Engineer: The target is a MarR family transcriptional regulator.

Target sequence: MAQVKIKRVYEDASDEDGFRVLVDRLWPRGMSKERLHPDLWAKGLAPSNEARKEFAHKAENFQSFRARYLMELDQSDEASSLAAELLSHDVVTLLYAAKDPQVNHAVILRDWLLSQARAS

Starting minibinder: SYSWDEFADVIEKAKEAMRLIAREMRENGFSKEEIRDQAIDRADYEFGIPAENPEFQKVLKEVLQ

The two are predicted to dock like this:
Amino acid sequence: MAQVKIKRVYEDASDEDGFRVLVDRLWPRGMSKERLHPDLWAKGLAPSNEARKEFAHKAENFQSFRARYLMELDQSDEASSLAAELLSHDVVTLLYAAKDPQVNHAVILRDWLLSQARAS
Amino acid sequence: SYSWDEFADVIEKAKEAMRLIAREMRENGFSKEEIRDQAIDRADYEFGIPAENPEFQKVLKEVLQ
Repeated sequence: MAQVKIKRVYEDASDEDGFRVLVDRLWPRGMSKERLHPDLWAKGLAPSNEARKEFAHKAENFQSFRARYLMELDQSDEASSLAAELLSHDVVTLLYAAKDPQVNHAVILRDWLLSQARAS
Repeated sequence: SYSWDEFADVIEKAKEAMRLIAREMRENGFSKEEIRDQAIDRADYEFGIPAENPEFQKVLKEVLQ
């Protein structure tokens, strides 16, 4: 079963990161390809702009955002295909730009990916 | 939604942001198609400007030249 980690894009890369996946829709401001060196930019796993606008990075919106984002992932054939690809690696690190390490979409995506691994 | 004056200010801020992002991405070797996709997503997300907006389309043509 794949180990799924999350790491903010501005933290240093580590050999322990395994397969590095950028899961934001937008490329991080001020970030070079060399510094970030993601193995994949999986925009198909990022929440829609509509969901992100509704969330607005506010903690009080996080549970409604979680519900919306999980629905988007469950309904997306592209997300299912990307999940299968990511889960084929022993270690995957989801890279995200949001400042709050607890209140962000990567936490939700990690949970969803682990649920996909269990269901398969 | 914005008043006319507020909307004009948002458009100008969006144009400057798009020029900066396009320059950064070009310097990092992103293709014109990748830059176009990012400009569209950023205009919508950061500024509430839809892709078909005429002012956005003008700056998009500029930054992709």

Analyst: Every structure and every effect on binding here is a computational prediction, not a measurement.

Engineer: Does changing the binder by F30H and Q38L reduce its affinity for the target?

Analyst: Yes, predicted affinity drops sharply. In the starting design, our reference, loop residue F30 rests against target W27, K33 and W41. Binder Q38, on helix 2, hydrogen-bonds to the backbone of target R25 and W27 and touches L26 and W41. Leucine cannot make those bonds and histidine is more polar than phenylalanine, so either change could explain why the variant has no reliable placement.

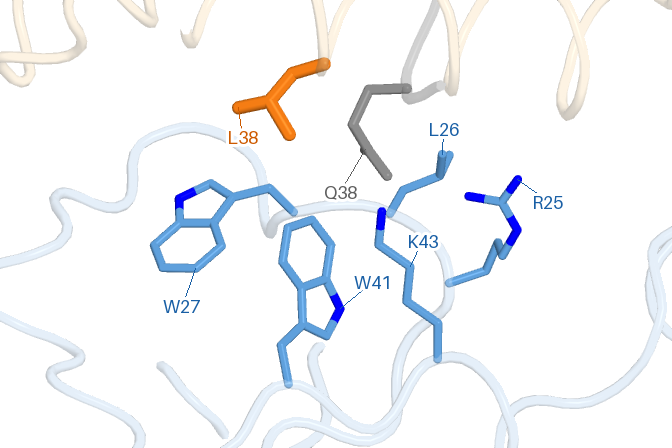
Q38L is shown near target R25, L26, W27 and W41, with the old side chain gray, the new one orange and target residues blue. Each close-up shows one of several predicted models, with close polar atoms joined by dashes; the text goes by what most predictions agree on, which may be fewer bonds.

Engineer: Would D37S with Y45K be a step backward?

Analyst: Yes, modelled binding worsens. On helix 2, D37S gives up only a faint contact with target K43. Binder Y45 lies against target L26, R52 and K53; lysine keeps the first two contacts but brings a positive charge beside R52, which probably repels it.

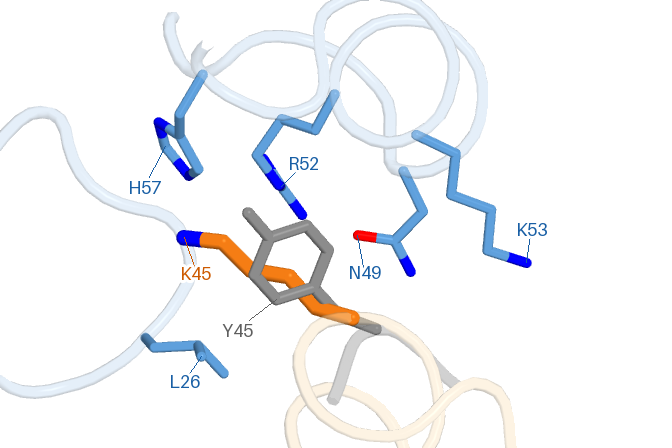
Y45K is shown with target L26, R52 and K53.

Engineer: True or false: Q38K with D41T changes binding very little.

Analyst: False; predicted binding deteriorates badly, and no dependable complex emerges. In the reference, binder D41 leans on target R25, while Q38 bonds to the target backbone. Lysine cannot both donate and accept hydrogen bonds as glutamine does, and threonine suits helices poorly, so both may contribute.

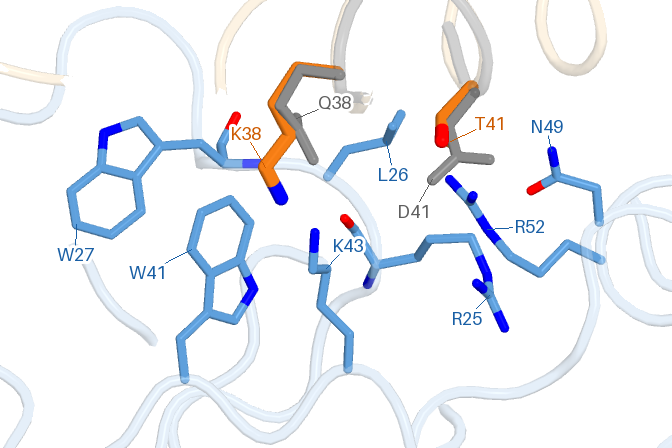
Q38K and D41T are laid onto the reference pose near target R25, L26, W27 and W41.

Engineer: Imagine the reference with only Q38E and D44E. How would its affinity compare?

Analyst: Lower, by prediction. Binder E38 keeps the backbone bond to target W27 but loses the one to R25. Further along helix 2, D44 has a hydrogen bond to target N49, plus a backbone hydrogen bond and salt bridge with K53; the longer E44 only grazes both. Even conservative changes seem to upset this geometry.

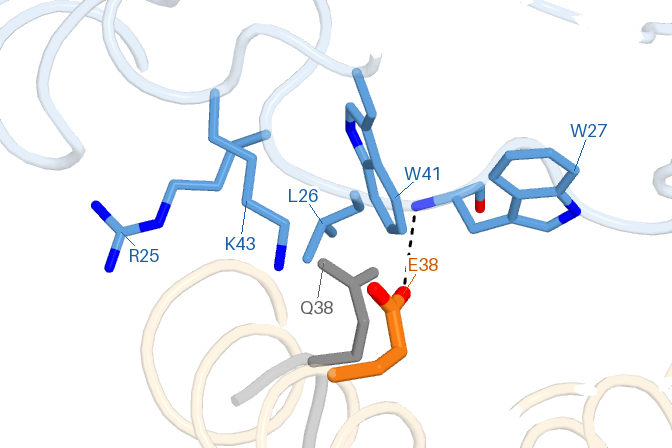
Q38E is shown with target R25, L26 and W27.

Engineer: Is the F30S, D44V variant likely to gain or lose affinity?

Analyst: It is expected to lose a great deal, and it finds no convincing position on the target. Serine lacks the ring that meets target W27 and W41, and valine cannot replace aspartate's polar links to target N49 and K53. Either loss could be responsible.

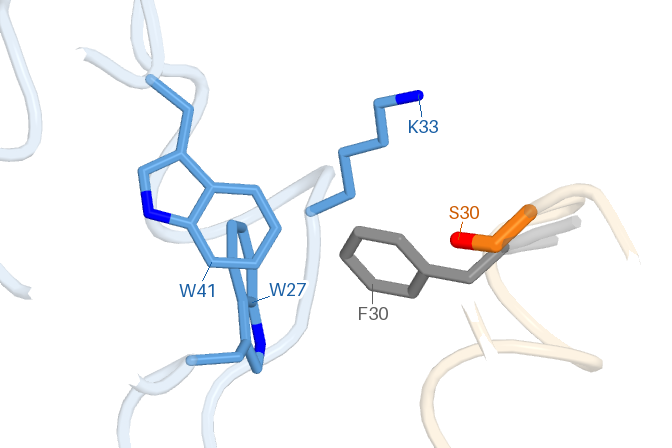
F30S is shown with target W27, K33 and W41.

Engineer: Is the E24Y, R42Y variant a weaker or stronger partner?

Analyst: Weaker, the prediction suggests. Y24, on binder helix 1, settles against target G30, which glutamate only brushes. On helix 2, Y42 keeps arginine's contact with target L26 but not its bond to the W27 backbone. Binder Q38 also loses its hold on target R25 and W41. These losses plausibly outweigh the added contact.

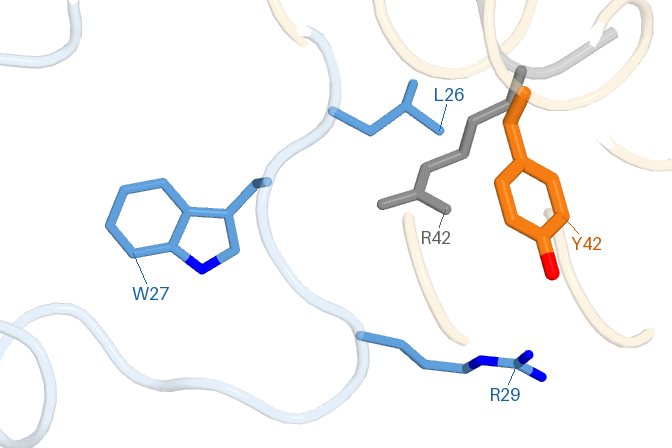
R42Y is shown with target L26, W27 and R29.

Engineer: Does I21D with R42W reduce affinity?

Analyst: Yes, computed affinity decreases. On helix 1, I21 has no consistent target contact here, and D21 only skims target R29. Binder W42 covers target L26 and R29, but the bond from position 42 to the W27 backbone disappears again, as does binder Q38's bond to target R25. An aromatic ring seems a poor substitute for this arginine.

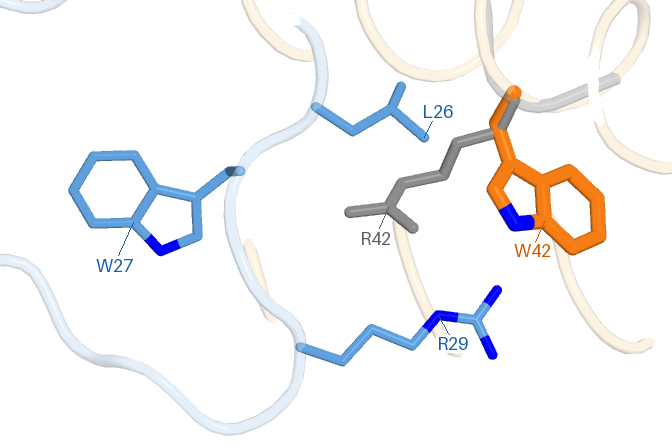
R42W is shown with target L26, W27 and R29.

Engineer: Would E24K with Q38F set the binder back?

Analyst: Yes, predicted binding is far worse, with no trustworthy bound arrangement. Binder E24 hardly meets target G30, whereas Q38 makes two backbone bonds that a bulky phenylalanine cannot. That makes Q38F the likelier cause, though the charge reversal may also matter.

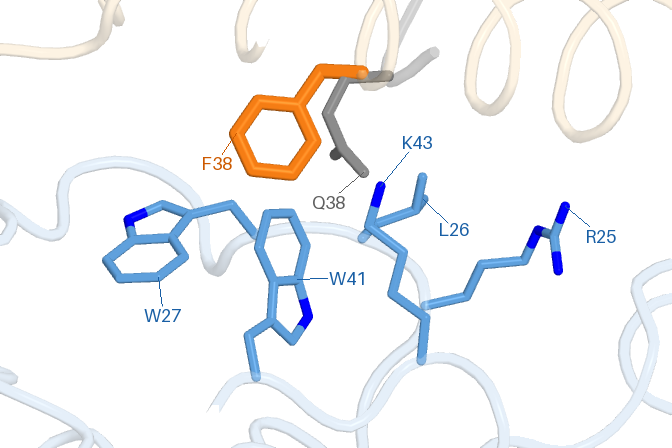
Q38F is shown with target R25, L26, W27 and W41.

Engineer: True or false: Y45L with G48D makes little difference.

Analyst: False; modelled binding improves, and this becomes the reference. Binder L45 fits against target L26, N49 and R52, giving up tyrosine's contact with K53. Loop residue D48 forms a salt bridge with that lysine, where glycine has no lasting contact. Binder D41 also gains a hydrogen bond to target N49, and binder E46 reaches target L26. Both compact packing and charge pairing may help.

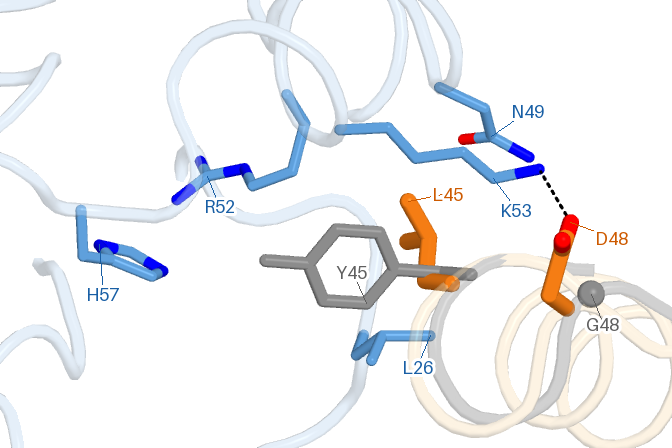
Y45L and G48D are shown with target L26, N49, R52 and K53.

Engineer: Suppose we add only D37E and D41Q. How would affinity compare?

Analyst: It is predicted to be higher, so both join the reference. Binder E37 turns aspartate's glancing contact with target K43 into a salt bridge, probably through its extra reach. Binder Q41 preserves the contact with target R25 and the hydrogen bond to N49. The bridge is the visible gain, but neither change is tested alone.

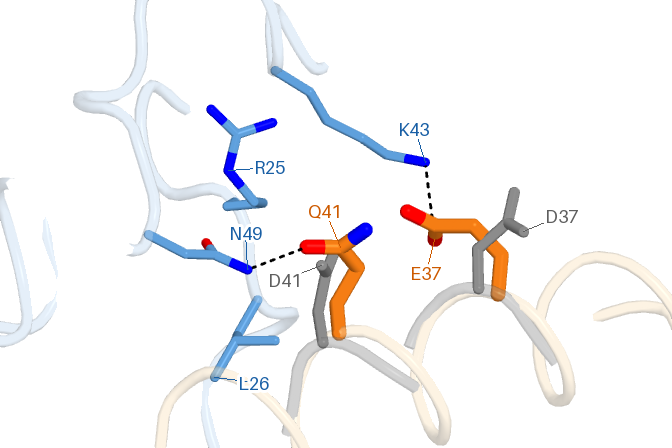
D37E and D41Q are shown with target R25, K43 and N49.

Engineer: Assess whether L45Y with E46G is likely to gain or lose affinity.

Analyst: A large loss is predicted. Binder Y45 meets the same target residues as leucine, but G46 abandons the contact with target L26 and the salt bridge to R29. Binder L20 and E24 pick up target R29, apparently without compensating. Glycine may also loosen helix 2, and tyrosine may fit less well.

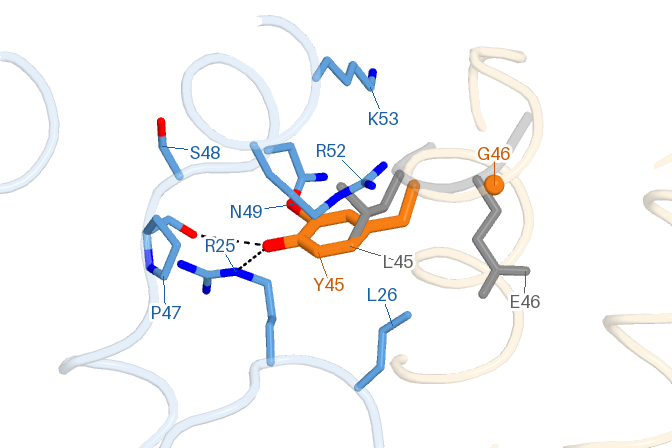
L45Y and E46G are shown with target L26, N49 and R52.

Engineer: Does N28Q with L45T make a weaker or stronger partner?

Analyst: Weaker, as modelled. On helix 1, Q28 retains asparagine's contact with target S32 and its bond to the K33 backbone. Binder T45 keeps target N49 but loses L26 and R52, and binder E46 also leaves L26. Threonine is probably too short and polar for this patch.

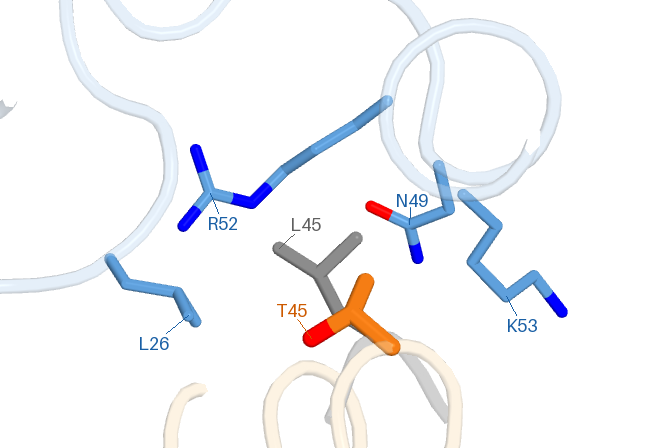
L45T is shown with target L26, N49 and R52.

Engineer: Do I11L and M18L reduce affinity?

Analyst: No, predicted affinity increases, and both enter the reference. Neither helix 1 position keeps contact with the target before or after, so the contacts do not explain the gain. An effect on the binder's own packing is possible.

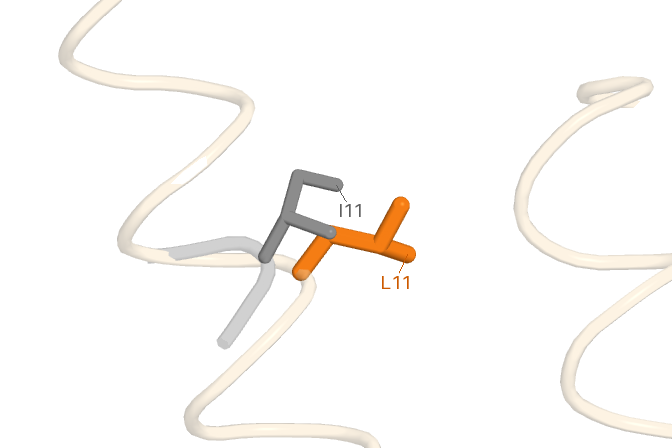
I11L is shown, with no target residue near enough to draw.

Engineer: Would R42W with L45D be a step backward?

Analyst: Yes, a large one in predicted binding. Binder W42 only grazes target L26 and lacks arginine's bond to W27. Binder D45 gains a salt bridge with target R52 but leaves L26 and N49, while binder E46 loses target L26 and R29. The new charge pair apparently cannot repay those losses.

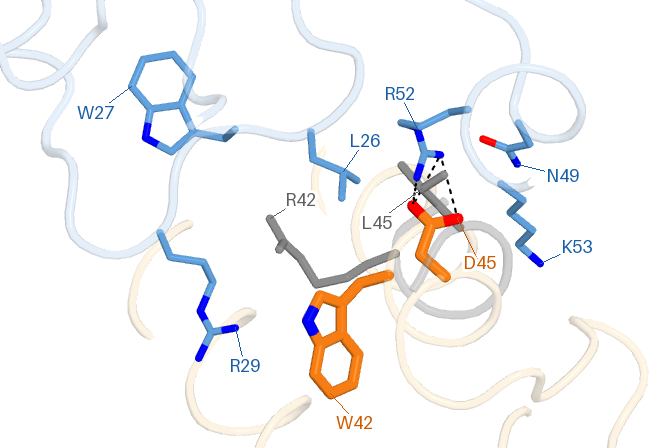
R42W and L45D are shown with target L26, W27, R29 and R52.

Engineer: True or false: N28T with E37W changes binding very little.

Analyst: True, as computed, and the reference stays. Binder T28 keeps the contacts with target S32 and K33. Binder W37 trades the salt bridge for packing against target K43 and R25, which may be an even exchange.

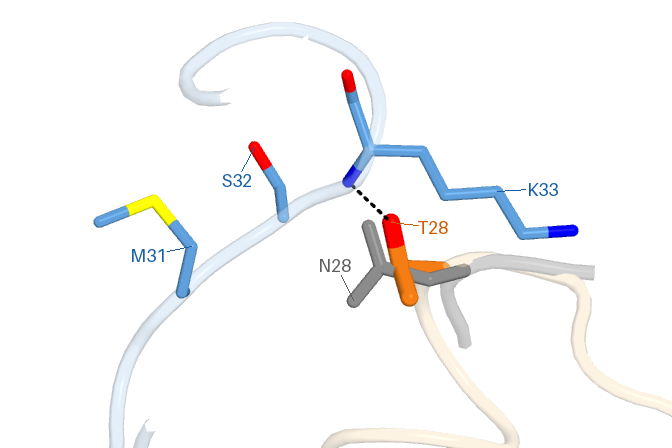
N28T is shown with target M31, S32 and K33.

Engineer: Picture the reference with just F30S and R42M. How would affinity compare?

Analyst: It is expected to be much lower. Binder S30 loses target W27 and W41 and scarcely reaches K33. Binder M42 still meets target L26 but cannot bond to the W27 backbone, and binder Q38 loses target R25 and W41. Both changes seem to erode the same region.

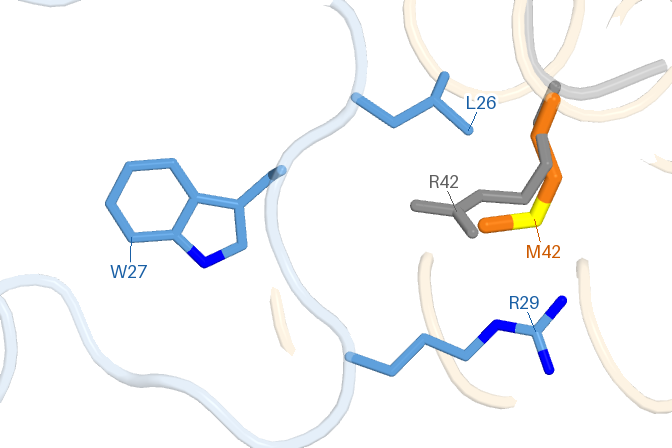
R42M is shown with target L26, W27 and R29.

Engineer: Is I21Q with E46S likely to gain or lose affinity?

Analyst: Likely neither; predicted affinity holds, and the reference stays. Binder I21 now rests on target R29, a contact glutamine drops. Binder S46 loses the R29 salt bridge and only brushes target L26. That bridge therefore looks dispensable, suggesting that the loss with L45Y and E46G owes more to glycine itself or to the tyrosine.

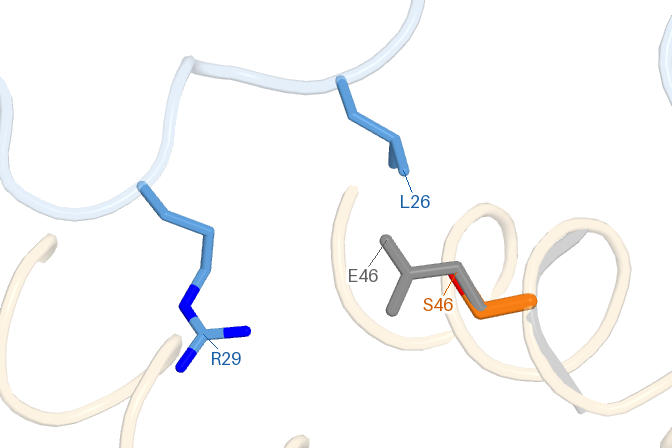
E46S is shown with target L26 and R29.

Engineer: Is the I21E, G29D variant a weaker or stronger partner?

Analyst: Weaker, by prediction. Binder E21 replaces packing against target R29 with faint contacts to R29 and W27, while loop residue D29, like glycine, hardly reaches target K33. Binder Q38 loses target R25 and W41, and binder E46 loses target L26. Replacing glycine may strain the loop beside binder F30, or the new charges may shift the fit.

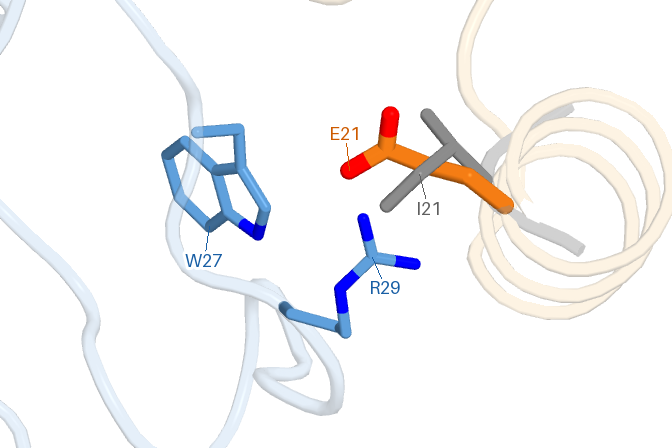
I21E is shown with target W27 and R29.

Engineer: Which design comes out best overall?

Analyst: The one carrying I11L, M18L, D37E, D41Q, Y45L and G48D. It is predicted to bind far better than the start, with a confidently modelled interface.

Final sequence: SYSWDEFADVLEKAKEALRLIAREMRENGFSKEEIREQAIQRADLEFDIPAENPEFQKVLKEVLQ

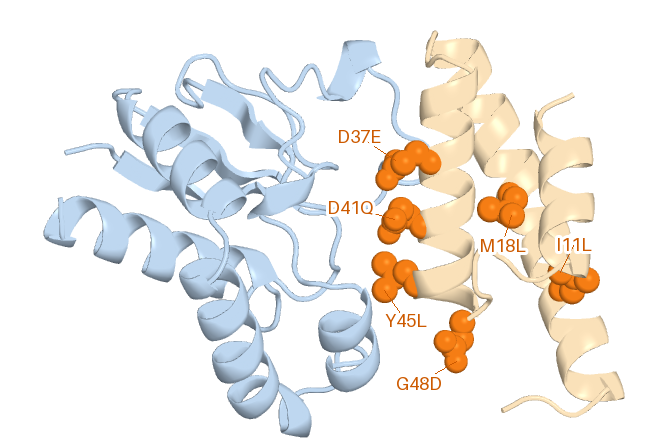
The final complex has the target in pale blue and the binder in pale orange, with side chains that differ from the start as orange spheres.

Engineer: What does this target want from a binder?

Analyst: The predictions favor a binder built around F30, Q38 and R42: an aromatic ring against target W27 and W41, a glutamine bonding to the backbone of target R25 and W27, and an arginine bonding to the W27 backbone despite the nearby positive charge of target R29. They also favor a compact hydrophobic leucine at binder position 45, against target L26 and R52.

Around that core, they favor acidic binder residues facing target lysines, with E37 at K43 and both D44 and D48 at K53, plus hydrogen bonds from binder Q41 and D44 to target N49. Binder positions 28, 37 and 46 appear to allow some variety.

Since the changes come in pairs, individual roles remain inferences. Still, the predictions argue against replacing binder Q38 or R42, shrinking F30, putting a charged or small polar residue at 45, or placing glycine in the helix at 46.